# Mutations in an antibody Fv against a luciferase domain-containing protein

The target was a luciferase domain-containing protein from Sphingobacteriaceae.

Target sequence, possibly a single domain: MDNIEAEVEKWTGITTSIHKYGGLQFNLGRRELGHIHSNGLLDMLLSRKIKQQLMEEDGRVQHHHSFKNSGWISFYIKDEADMDFAISLLRMAYEHHKK

Starting Fv, numbered sequentially along each chain: VH: QVQLQQSGADLVRPGASVKLSCTASGFTISDVAIHWVKQRPEQGLEWIGRIQTKKGLIKYAPKFQDKATLTADTSSNTAYLQLSSLTSEDTAVYYCGRFDLAISWGQGTTLTVSS VL: DIVMTQSQKLMSTSVGDRVSITCKASQIIDDYLAWYQQKPGQSPKPLIYLGSARHTGVPDRFTGSGSGTDFTLTINNVQSDDLADYFCLQTDSLPLTFGAGTKLELK

Structure prediction before any mutation:
């Protein structure tokens, strides 16, 4: 958790806030990039195309439970390898949205 | 830590079949799509297809639809590319790869089909 | 199938130079383009994804630019370690398709 926050906070234009159900939210300007719940669930927003491609590439990337017809994905962070992957997911969203 | 280890170089005769292997370490192969790519000096890199077993996704490039068969074995954490009815056009280096955000390519397997 | 064209097959350069390698798609692929580096006897090494995003560990002297159909990989202050083959890959749609590559060599 702290490793993810420390890395993502370095990225230009990123701010953090407390998510409405607890946990850490990452913002790019006024837009929510994603958030991590206290149980290790990462929810983040991608374009529908990037979401489709990413779900085809990695079966651990799932639809958001509530917003299945959107660009929202969910990924559970269970160990240190998952933390690195979560940072990579957030980086891809960051690069996509800053364009 | 994420690695893909491919089987060694192989020399085969035309008309035979061959099965090339790609063993994952540092991740569970059934969780991710494994792509296969053919490389020849004059024809460059060609995407053969990909397999993602957790979601049951198998896709081939049209050129390889009748040449290649992709499988995976979760118990050995290994993906396979089977090539049938080999010809000299199948002489190439074959790579397996994971092309999500944790990109990793295997070291390549050289296949030589000698008539 | 989307055809990726790298019109420069071979480019000669010197250490310290700036070089630009181009890649053109046969249809609009927005920014779904990656760049790879490959040295003899080695597997490809990722450089750029989504047209301009550098992979972790890639030096900032490598920059990707362009969108739509026309893309450029620029290498500033070329080092001897940068002498390799460079190729683009479109990631817009299957089948994935690669450019034929541009070899960068020393004058």
């Amino acid at each position: 958790m702290d490793n993810i926050e420390a890395e993502v906070e370095k990225w230009t234009g990123i701010t953090t806030s407390i998510h409405k159900y607890g946990g850490l939210q990452f913002n790019l300007g006024r837009r929510e990039l994603g958030h991590i719940h206290s149980n290790g669930l990462l929810d983040m927003l991608l374009s529908r195309k990037i979401k489709q491609q990413l779900m085809e590439e990695d079966g651990r990337v799932q639809h958001h439970h509530s917003f299945k017809n959107s660009g929202w994905i969910s990924f559970y962070i269970k160990d240190e390898a998952d933390m690195d992957f979560a940072i990579s997911l957030l980086r891809m969203a960051y690069e996509h949205h800053k364009k | 830590q994420v690695q893909l280890q491919q089987s060694g170089a192989d020399l085969v005769r035309p008309g035979a079949s061959v099965k090339l292997s790609c063993t994952a370490s540092g991740f569970t192969i059934s969780d991710v799509a494994i792509h296969w790519v053919k490389q020849r000096p004059e024809q460059g890199l060609e995407w053969i297809g990909r397999i993602q077993t957790k979601k049951g996704l198998i896709k081939y490039a049209p050129k390889f639809q009748d040449k290649a068969t992709l499988t995976a074995d979760t118990s050995s954490n290994t993906a396979y590319l089977q090539l049938s009815s080999l010809t000299s056009e199948d002489t190439a280096v074959y790579y397996c790869g994971r092309f999500d955000l944790a990109i990793s390519w295997g070291q390549g397997t050289t296949l030589t089909v000698s008539s | 199938d989307i055809v990726m064209t790298q019109s420069q097959k071979l480019m000669s350069t010197s250490v310290g130079d700036r070089v630009s390698i181009t890649c053109k798609a046969s249809q609009i692929i927005d920014d779904y383009l990656a760049w790879y580096q490959q040295k003899p006897g080695q597997s490809p090494k990722p450089l750029i994804y989504l047209g301009s995003a550098r992979h972790t560990g890639v030096p900032d002297r490598f920059t990707g630019s362009g969108s739509g159909t026309d893309f450029t990989l620029t290498i500033n202050n070329v080092q001897s370690d940068d002498l390799a083959d460079y190729f683009c890959l479109q990631t817009d749609s299957l089948p994935l398709t690669f450019g034929a590559g541009t070899k960068l060599e020393l004058k």

All structures and effects were computed by comparing predicted complexes, and none was measured.

## Heavy Q52F/K54R/L101Q

Heavy Q52F/K54R/L101Q gave a loss in predicted affinity against the starting design. In CDR-H2, heavy Phe52 lay against target Glu56, Glu57 and Asp58, while heavy Arg54 lost the lysine's contact with target Gly59. In CDR-H3, heavy Gln101 exchanged target Leu89 for Phe85. A nonpolar ring may have suited the acidic stretch poorly, but its effect was not isolated.

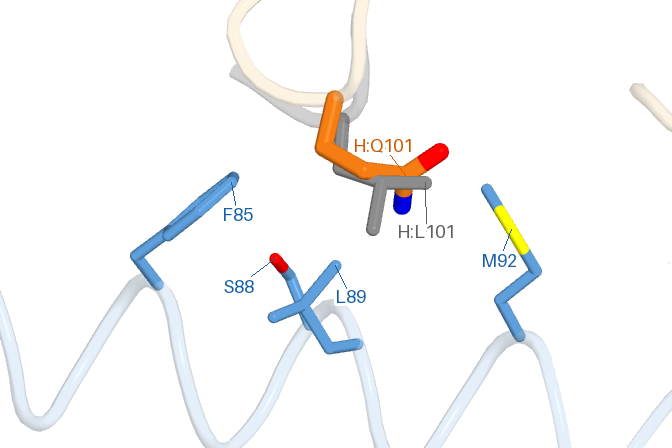
Heavy L101Q beside target Phe85, Ser88, Leu89 and Met92, with the old side chain gray, the new one orange and target residues blue. Each close-up shows one of several predicted models, with close polar atoms joined by dashes; some don't hold up in repeat predictions, and the text doesn't count them.

## Heavy V32L/K55E and light S52T

Heavy V32L/K55E with light S52T sent predicted affinity sharply down. Heavy Lys55 had hydrogen-bonded to the backbone of target Met55 and Val61, whereas glutamate found no stable partner. A carboxylate cannot donate such bonds and was probably unwelcome near an acidic surface. New contacts from heavy Leu32 to target Asp58 and light Thr52 to target Glu95 did not compensate.

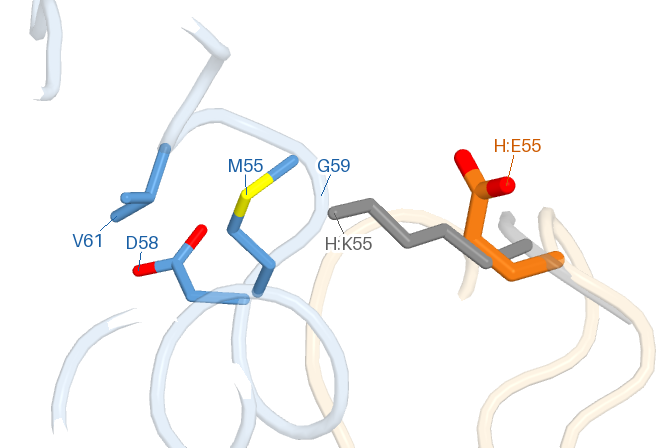
Heavy K55E with target Met55, Asp58, Gly59 and Val61.

## Heavy L57H/D100V/L101S

Under heavy L57H/D100V/L101S, modelled affinity moved far downward. Heavy Val100 removed a negative charge near target Asp58, but heavy His57 lost the leucine's contact with target Glu56. Heavy Leu101 had covered target Ser88, Leu89 and Met92, whereas serine met only Phe85. Lost packing, together with a broken salt bridge between heavy Arg50 and target Glu56, may have outweighed any relief of repulsion.

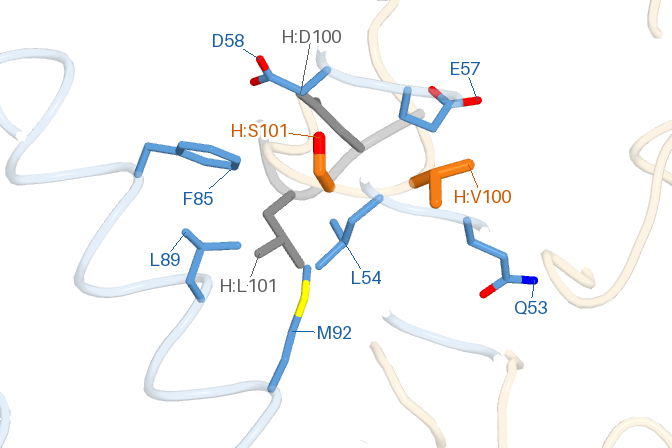
Heavy D100V/L101S with target residues including Glu57, Asp58, Phe85, Leu89 and Met92.

## Light Y32F

Predicted affinity after light Y32F stood above that of the starting design, and this candidate became the running best. The CDR-L1 ring kept its contacts with target Lys49 and Ile50 and added Gln53, while light Leu50 gained target Met92. Removing the hydroxyl probably let the ring settle more closely against the helix. The gain came although heavy Lys55 lost its bond to target Val61.

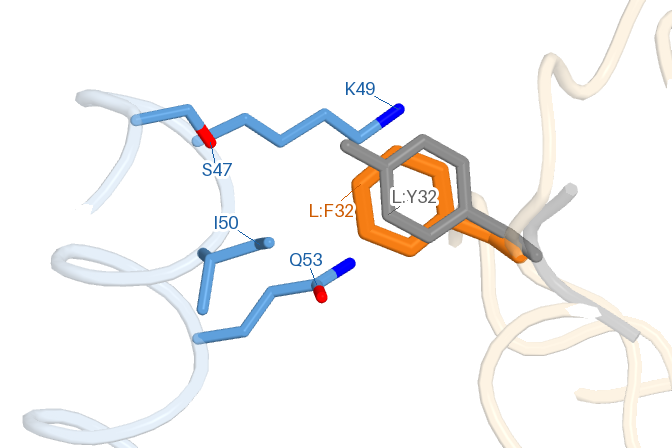
Light Y32F with target Ser47, Lys49, Ile50 and Gln53.

## Heavy D31R and light Y49F/T91L

Heavy D31R with light Y49F/T91L produced a large loss in predicted affinity. Heavy Arg31 and light Leu91 preserved the backbone hydrogen bonds to target Gly59 and Gln53, respectively, and light Phe49 added contact with target Arg91. However, heavy Arg31 placed a positive charge beside target Arg60, where aspartate had been. Repulsion was a plausible cause, though the light mutations could have contributed.

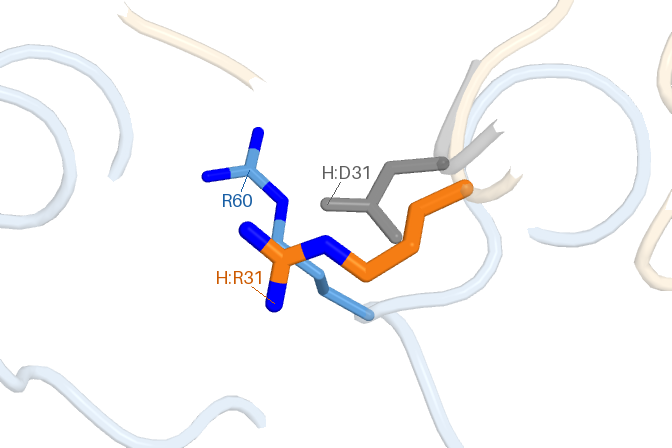
Heavy D31R beside target Arg60.

## Heavy D100Y

Heavy D100Y left computed affinity essentially flat and was not retained. Tyrosine removed the like charge near target Asp58, hydrogen-bonded to Gln53 and lay against Leu54, Glu57 and Met92. Meanwhile, heavy Arg50 lost its salt bridge to target Glu56, heavy Leu101 left target Leu89, and light Tyr49 left target Met92. The gains and losses apparently cancelled.

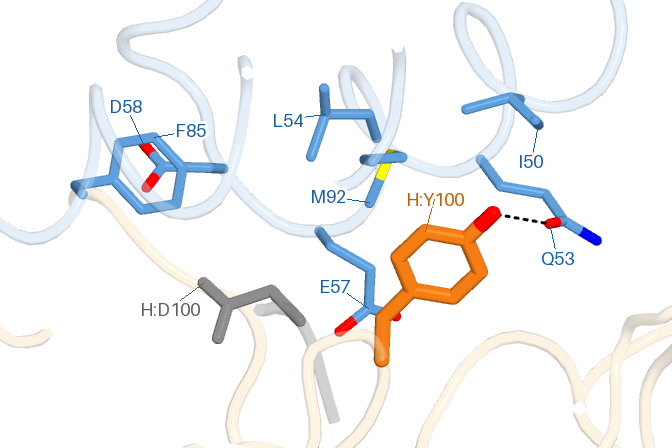
Heavy D100Y with target residues including Gln53, Leu54, Glu57, Asp58 and Met92.

## Heavy R98I and light F32N/Y49N

Under heavy R98I with light F32N/Y49N, predicted affinity fell steeply, and the Fv could not be placed reliably on the target. Heavy Arg98 had formed a salt bridge with target Asp58, light Phe32 had covered target Lys49, Ile50 and Gln53, and light Tyr49 had met target Met92. Losing a charge pair and both rings probably removed too much support at once.

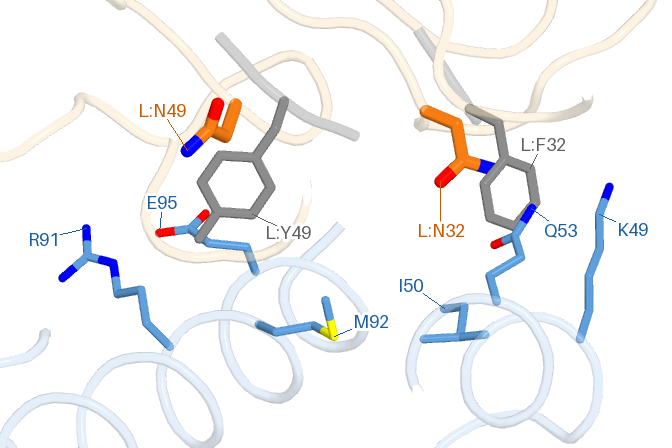
Light F32N/Y49N with target Lys49, Ile50, Gln53, Arg91, Met92 and Glu95.

## Heavy I58L/F99Y/L101Q

Expected affinity after heavy I58L/F99Y/L101Q exceeded that of the running best, and all three mutations were carried forward. Heavy Phe99 had only grazed target Glu57, but tyrosine packed against Leu54, Glu57 and Met92. Heavy Gln101 kept only target Ser88 among the leucine's partners, and heavy Leu58 made no lasting contact. Heavy Asp100 also no longer sat close to target Asp58. The tyrosine seemed the likeliest contributor, although this candidate alone could not establish that.

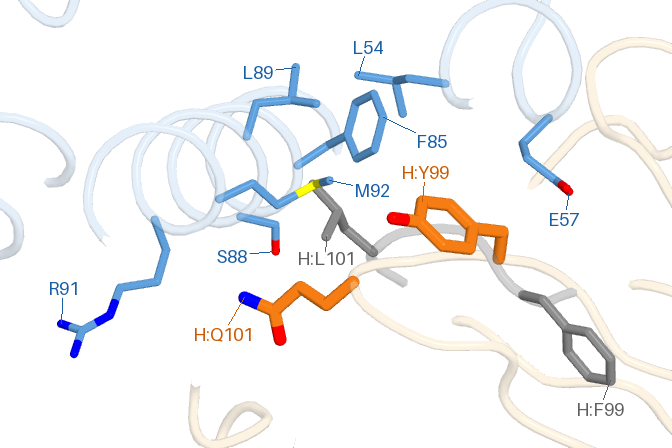
Heavy F99Y/L101Q with target residues including Leu54, Glu57, Ser88 and Met92.

## Heavy H35K/R50H/Y99N

Heavy H35K/R50H/Y99N brought a loss in predicted affinity. Heavy Lys35 replaced the histidine's hydrogen bond to target Glu57 with a salt bridge, and heavy Asn99 hydrogen-bonded to the same glutamate. However, the tyrosine's packing disappeared, as did the salt bridges from heavy Arg50 to target Glu56 and heavy Arg98 to target Asp58. Added polar contacts at one glutamate apparently could not replace this broader set.

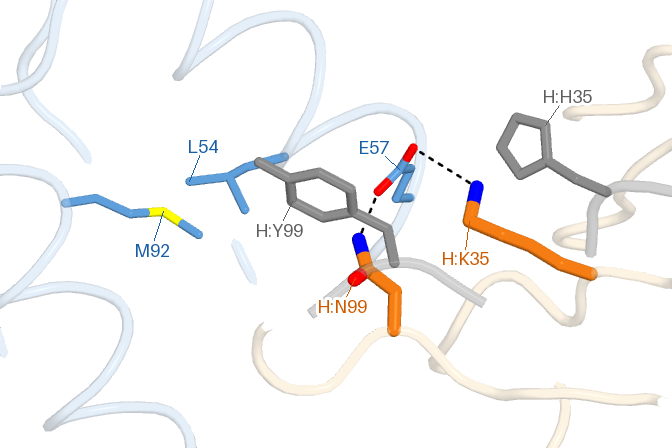
Heavy H35K/Y99N with target Leu54, Glu57 and Met92.

## Heavy I29V and light D30E/H55L

Heavy I29V with light D30E/H55L pushed predicted affinity up, giving a new running best. Heavy Val29 and light Leu55, like their predecessors, had no persistent target contact, and the longer light Glu30 only brushed target Lys49. Elsewhere, heavy Gln101 gained a hydrogen bond to the backbone of target Ser88 and contact with Met92. The mutated residues' own contacts did not explain the gain, which may have reflected loop adjustment.

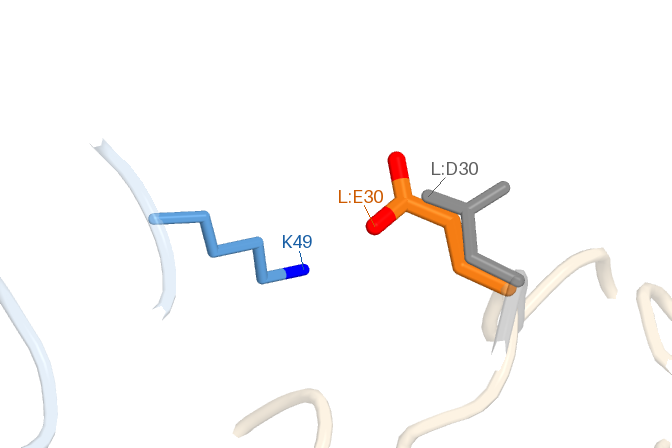
Light D30E with target Lys49.

## Heavy Y99F

Under the reversion heavy Y99F, modelled affinity dropped sharply. Without its hydroxyl, the ring lost its packing against target Leu54 and Met92 and scarcely reached Glu57. Heavy Asp100 also lost a hydrogen bond to target Ser88 and again lay near target Asp58. This single mutation isolated the importance of heavy Tyr99, whose hydroxyl may have helped position both the ring and the neighbouring aspartate.

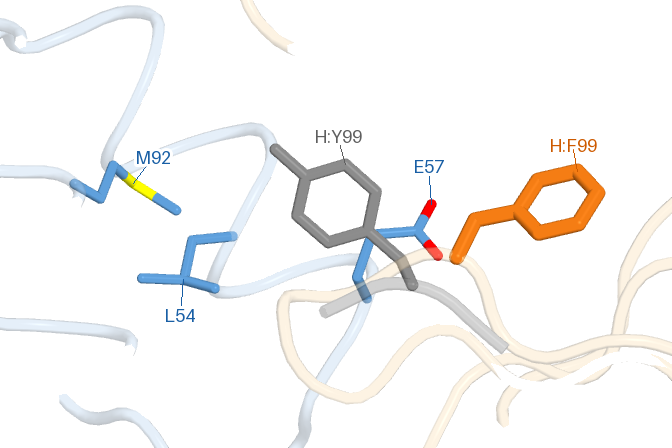
Heavy Y99F with target Leu54, Glu57 and Met92.

## Heavy Q52L/K55Y/D100N

Predicted affinity after heavy Q52L/K55Y/D100N stood far below that of the running best. Heavy Leu52 rested against target Glu56, which glutamine had hardly touched. Heavy Tyr55 bonded to the target backbone at Gly59 instead of Met55, and heavy Asn100 kept target Phe85 but lost the bond to Ser88. Removing lysine from an acidic neighbourhood may again have been costly, although the effects could not be separated.

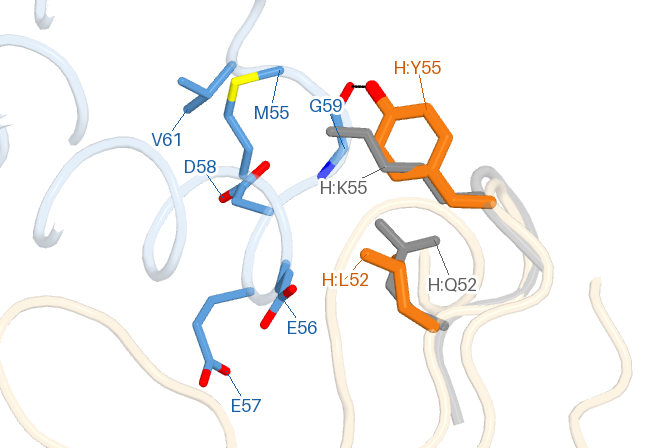
Heavy Q52L/K55Y with target Met55 through Gly59 and Val61.

## Heavy K54R

Heavy K54R yielded approximate parity in predicted affinity, and the lysine was kept. Arginine preserved contact with target Gly59 and extended to Arg60, while heavy Lys55 shifted its packing from target Met55 to Gly59. Either long, basic side chain therefore seemed acceptable beside this target loop.

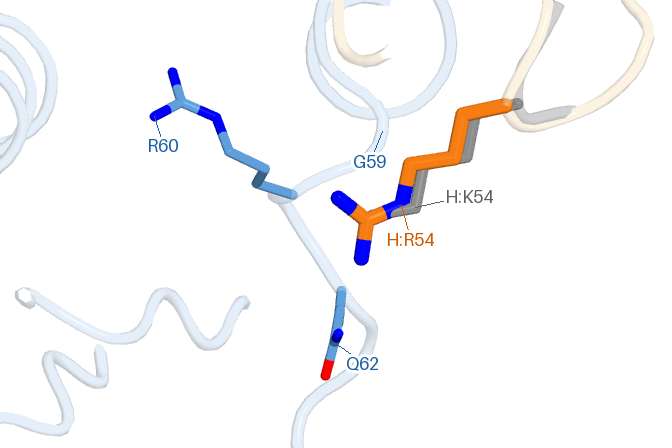
Heavy K54R with target Gly59, Arg60 and Gln62.

## Light T91S

Light T91S left expected affinity about flat and was not adopted. This CDR-L3 position hydrogen-bonded to target Gln53 through its backbone both before and after the mutation, which probably explained why the threonine methyl group was dispensable.

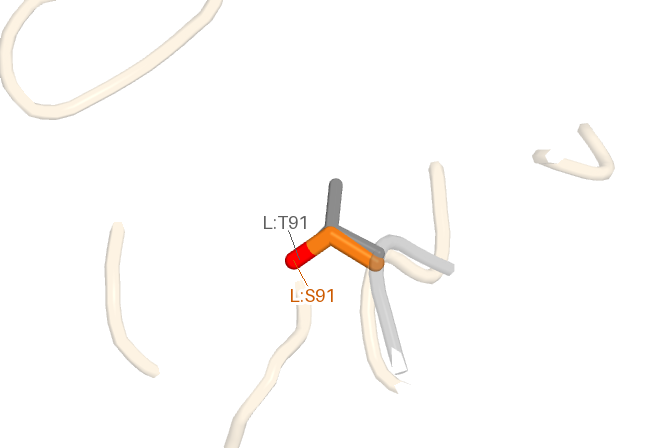
Light T91S, with no target residue near enough to be drawn.

## Heavy R98Y/D100V and light F32Y

Under heavy R98Y/D100V with light F32Y, predicted affinity moved downward. Heavy Tyr98 offered no replacement for the salt bridge to target Asp58, and heavy Val100 gave up packing with target Phe85 and the bond to Ser88. Light Tyr32 lost target Gln53, mirroring the earlier comparison of these two rings. Each mutation removed an interaction, so all could have contributed.

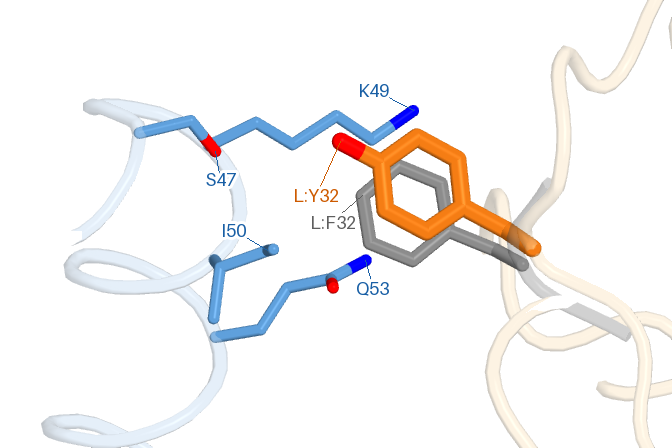
Light F32Y with target Ser47, Lys49, Ile50 and Gln53.

## Heavy K55F

Computed affinity after heavy K55F lay far below that of the running best, and no dependable binding arrangement emerged. Lysine had lain against target Met55 and hydrogen-bonded to its backbone. Phenylalanine offered neither a donor nor a positive charge, suggesting that hydrophobic bulk was insufficient here. This result also made lysine removal a stronger explanation for the earlier losses involving heavy K55E and K55Y.

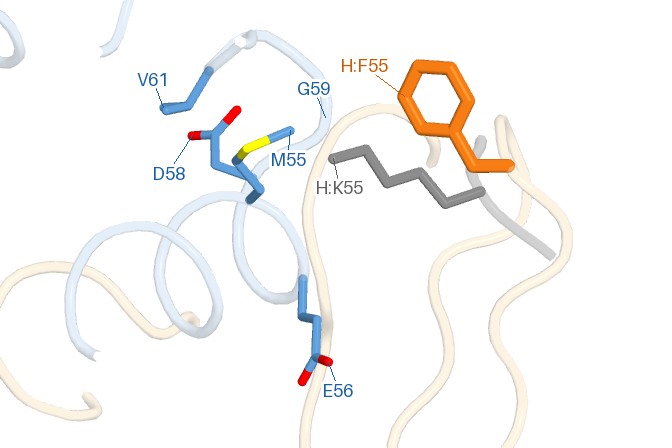
Heavy K55F laid onto the earlier design's pose, with target Met55, Glu56, Asp58, Gly59 and Val61.

## Heavy D31P and light E30D/D92Y

Heavy D31P with light E30D/D92Y gave near parity in predicted affinity and was not carried forward. Heavy Pro31 preserved the backbone bond to target Gly59 and contact with Arg60, while light Asp30 lost only a marginal approach to target Lys49. Light Tyr92 traded the salt bridge to target Lys49 and backbone bond to Gln53 for packing and a backbone bond with Lys49, apparently an even exchange.

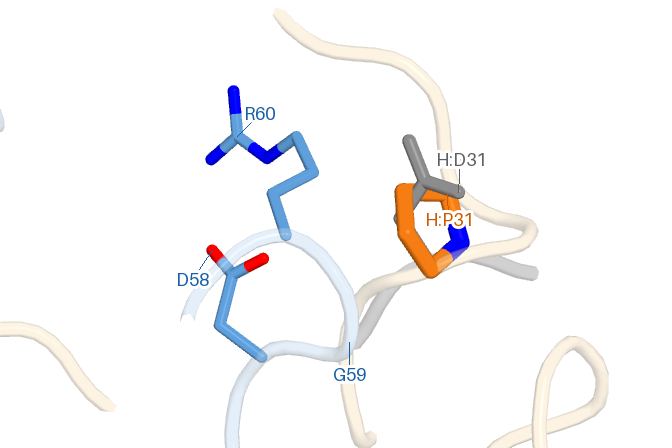
Heavy D31P with target Asp58, Gly59 and Arg60.

## Heavy A33K and light Y49F/D92S

Heavy A33K with light Y49F/D92S drove predicted affinity far down and left the complex without a trustworthy geometry. Heavy Ala33 had sat against target Glu57, backbone bonded to backbone, where lysine may have been too large despite its complementary charge. The light mutations also altered the ring beside target Met92 and removed the charge paired with target Lys49, so the cause remained uncertain.

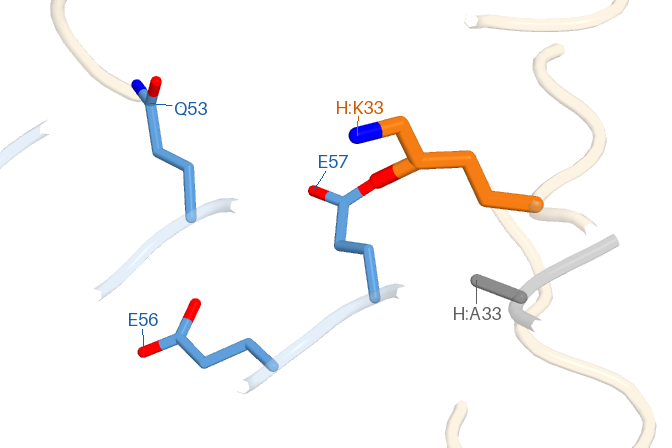
Heavy A33K with target Gln53, Glu56 and Glu57.

## Accumulated mutations: heavy I29V/I58L/F99Y/L101Q and light D30E/Y32F/H55L

The best design overall carried these seven mutations. Its predicted affinity stood far above that of the starting Fv, and its interface was modelled with confidence.

Final sequence: VH: QVQLQQSGADLVRPGASVKLSCTASGFTVSDVAIHWVKQRPEQGLEWIGRIQTKKGLLKYAPKFQDKATLTADTSSNTAYLQLSSLTSEDTAVYYCGRYDQAISWGQGTTLTVSS VL: DIVMTQSQKLMSTSVGDRVSITCKASQIIEDFLAWYQQKPGQSPKPLIYLGSARLTGVPDRFTGSGSGTDFTLTINNVQSDDLADYFCLQTDSLPLTFGAGTKLELK

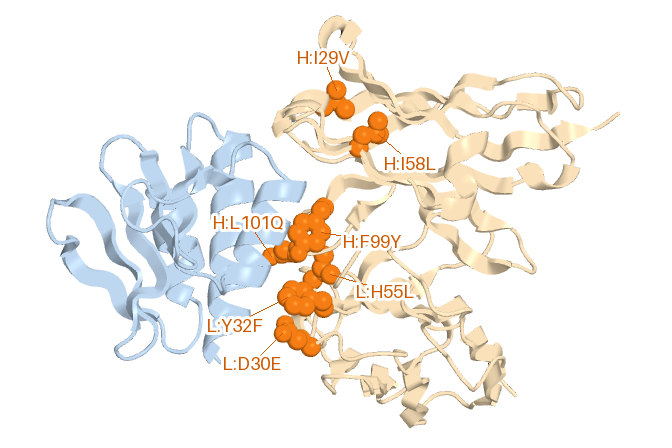
The final complex, with the target pale blue, the Fv pale orange and the side chains that differ from the start as orange spheres.

The predictions favored a binder that met target Met55 through Arg60 with backbone hydrogen bonds and well-placed positive charges. Heavy Asp31 and Ala33 paired with the target backbone, heavy His35 bonded to target Glu57, and heavy Arg98 bridged to target Asp58. Single mutations gave the firmest support to three choices: lysine at heavy 55 beside the target Met55 backbone, tyrosine at heavy 99 against target Leu54, Glu57 and Met92, and phenylalanine at light 32 against target Lys49, Ile50 and Gln53. An aromatic hydroxyl was thus favored at one site and disfavored at another. Heavy Asp100 and Gln101 added polar contacts at target Ser88, while heavy 54 and light 91 tolerated conservative changes.

The predictions argued most clearly against replacing heavy Lys55 or Tyr99. On the weaker evidence of combined mutations, they also discouraged bulk at heavy 33, positive charge at heavy 31, nonpolar residues at heavy 52 and removal of heavy Arg98. New contacts generally offered little when they displaced existing ones.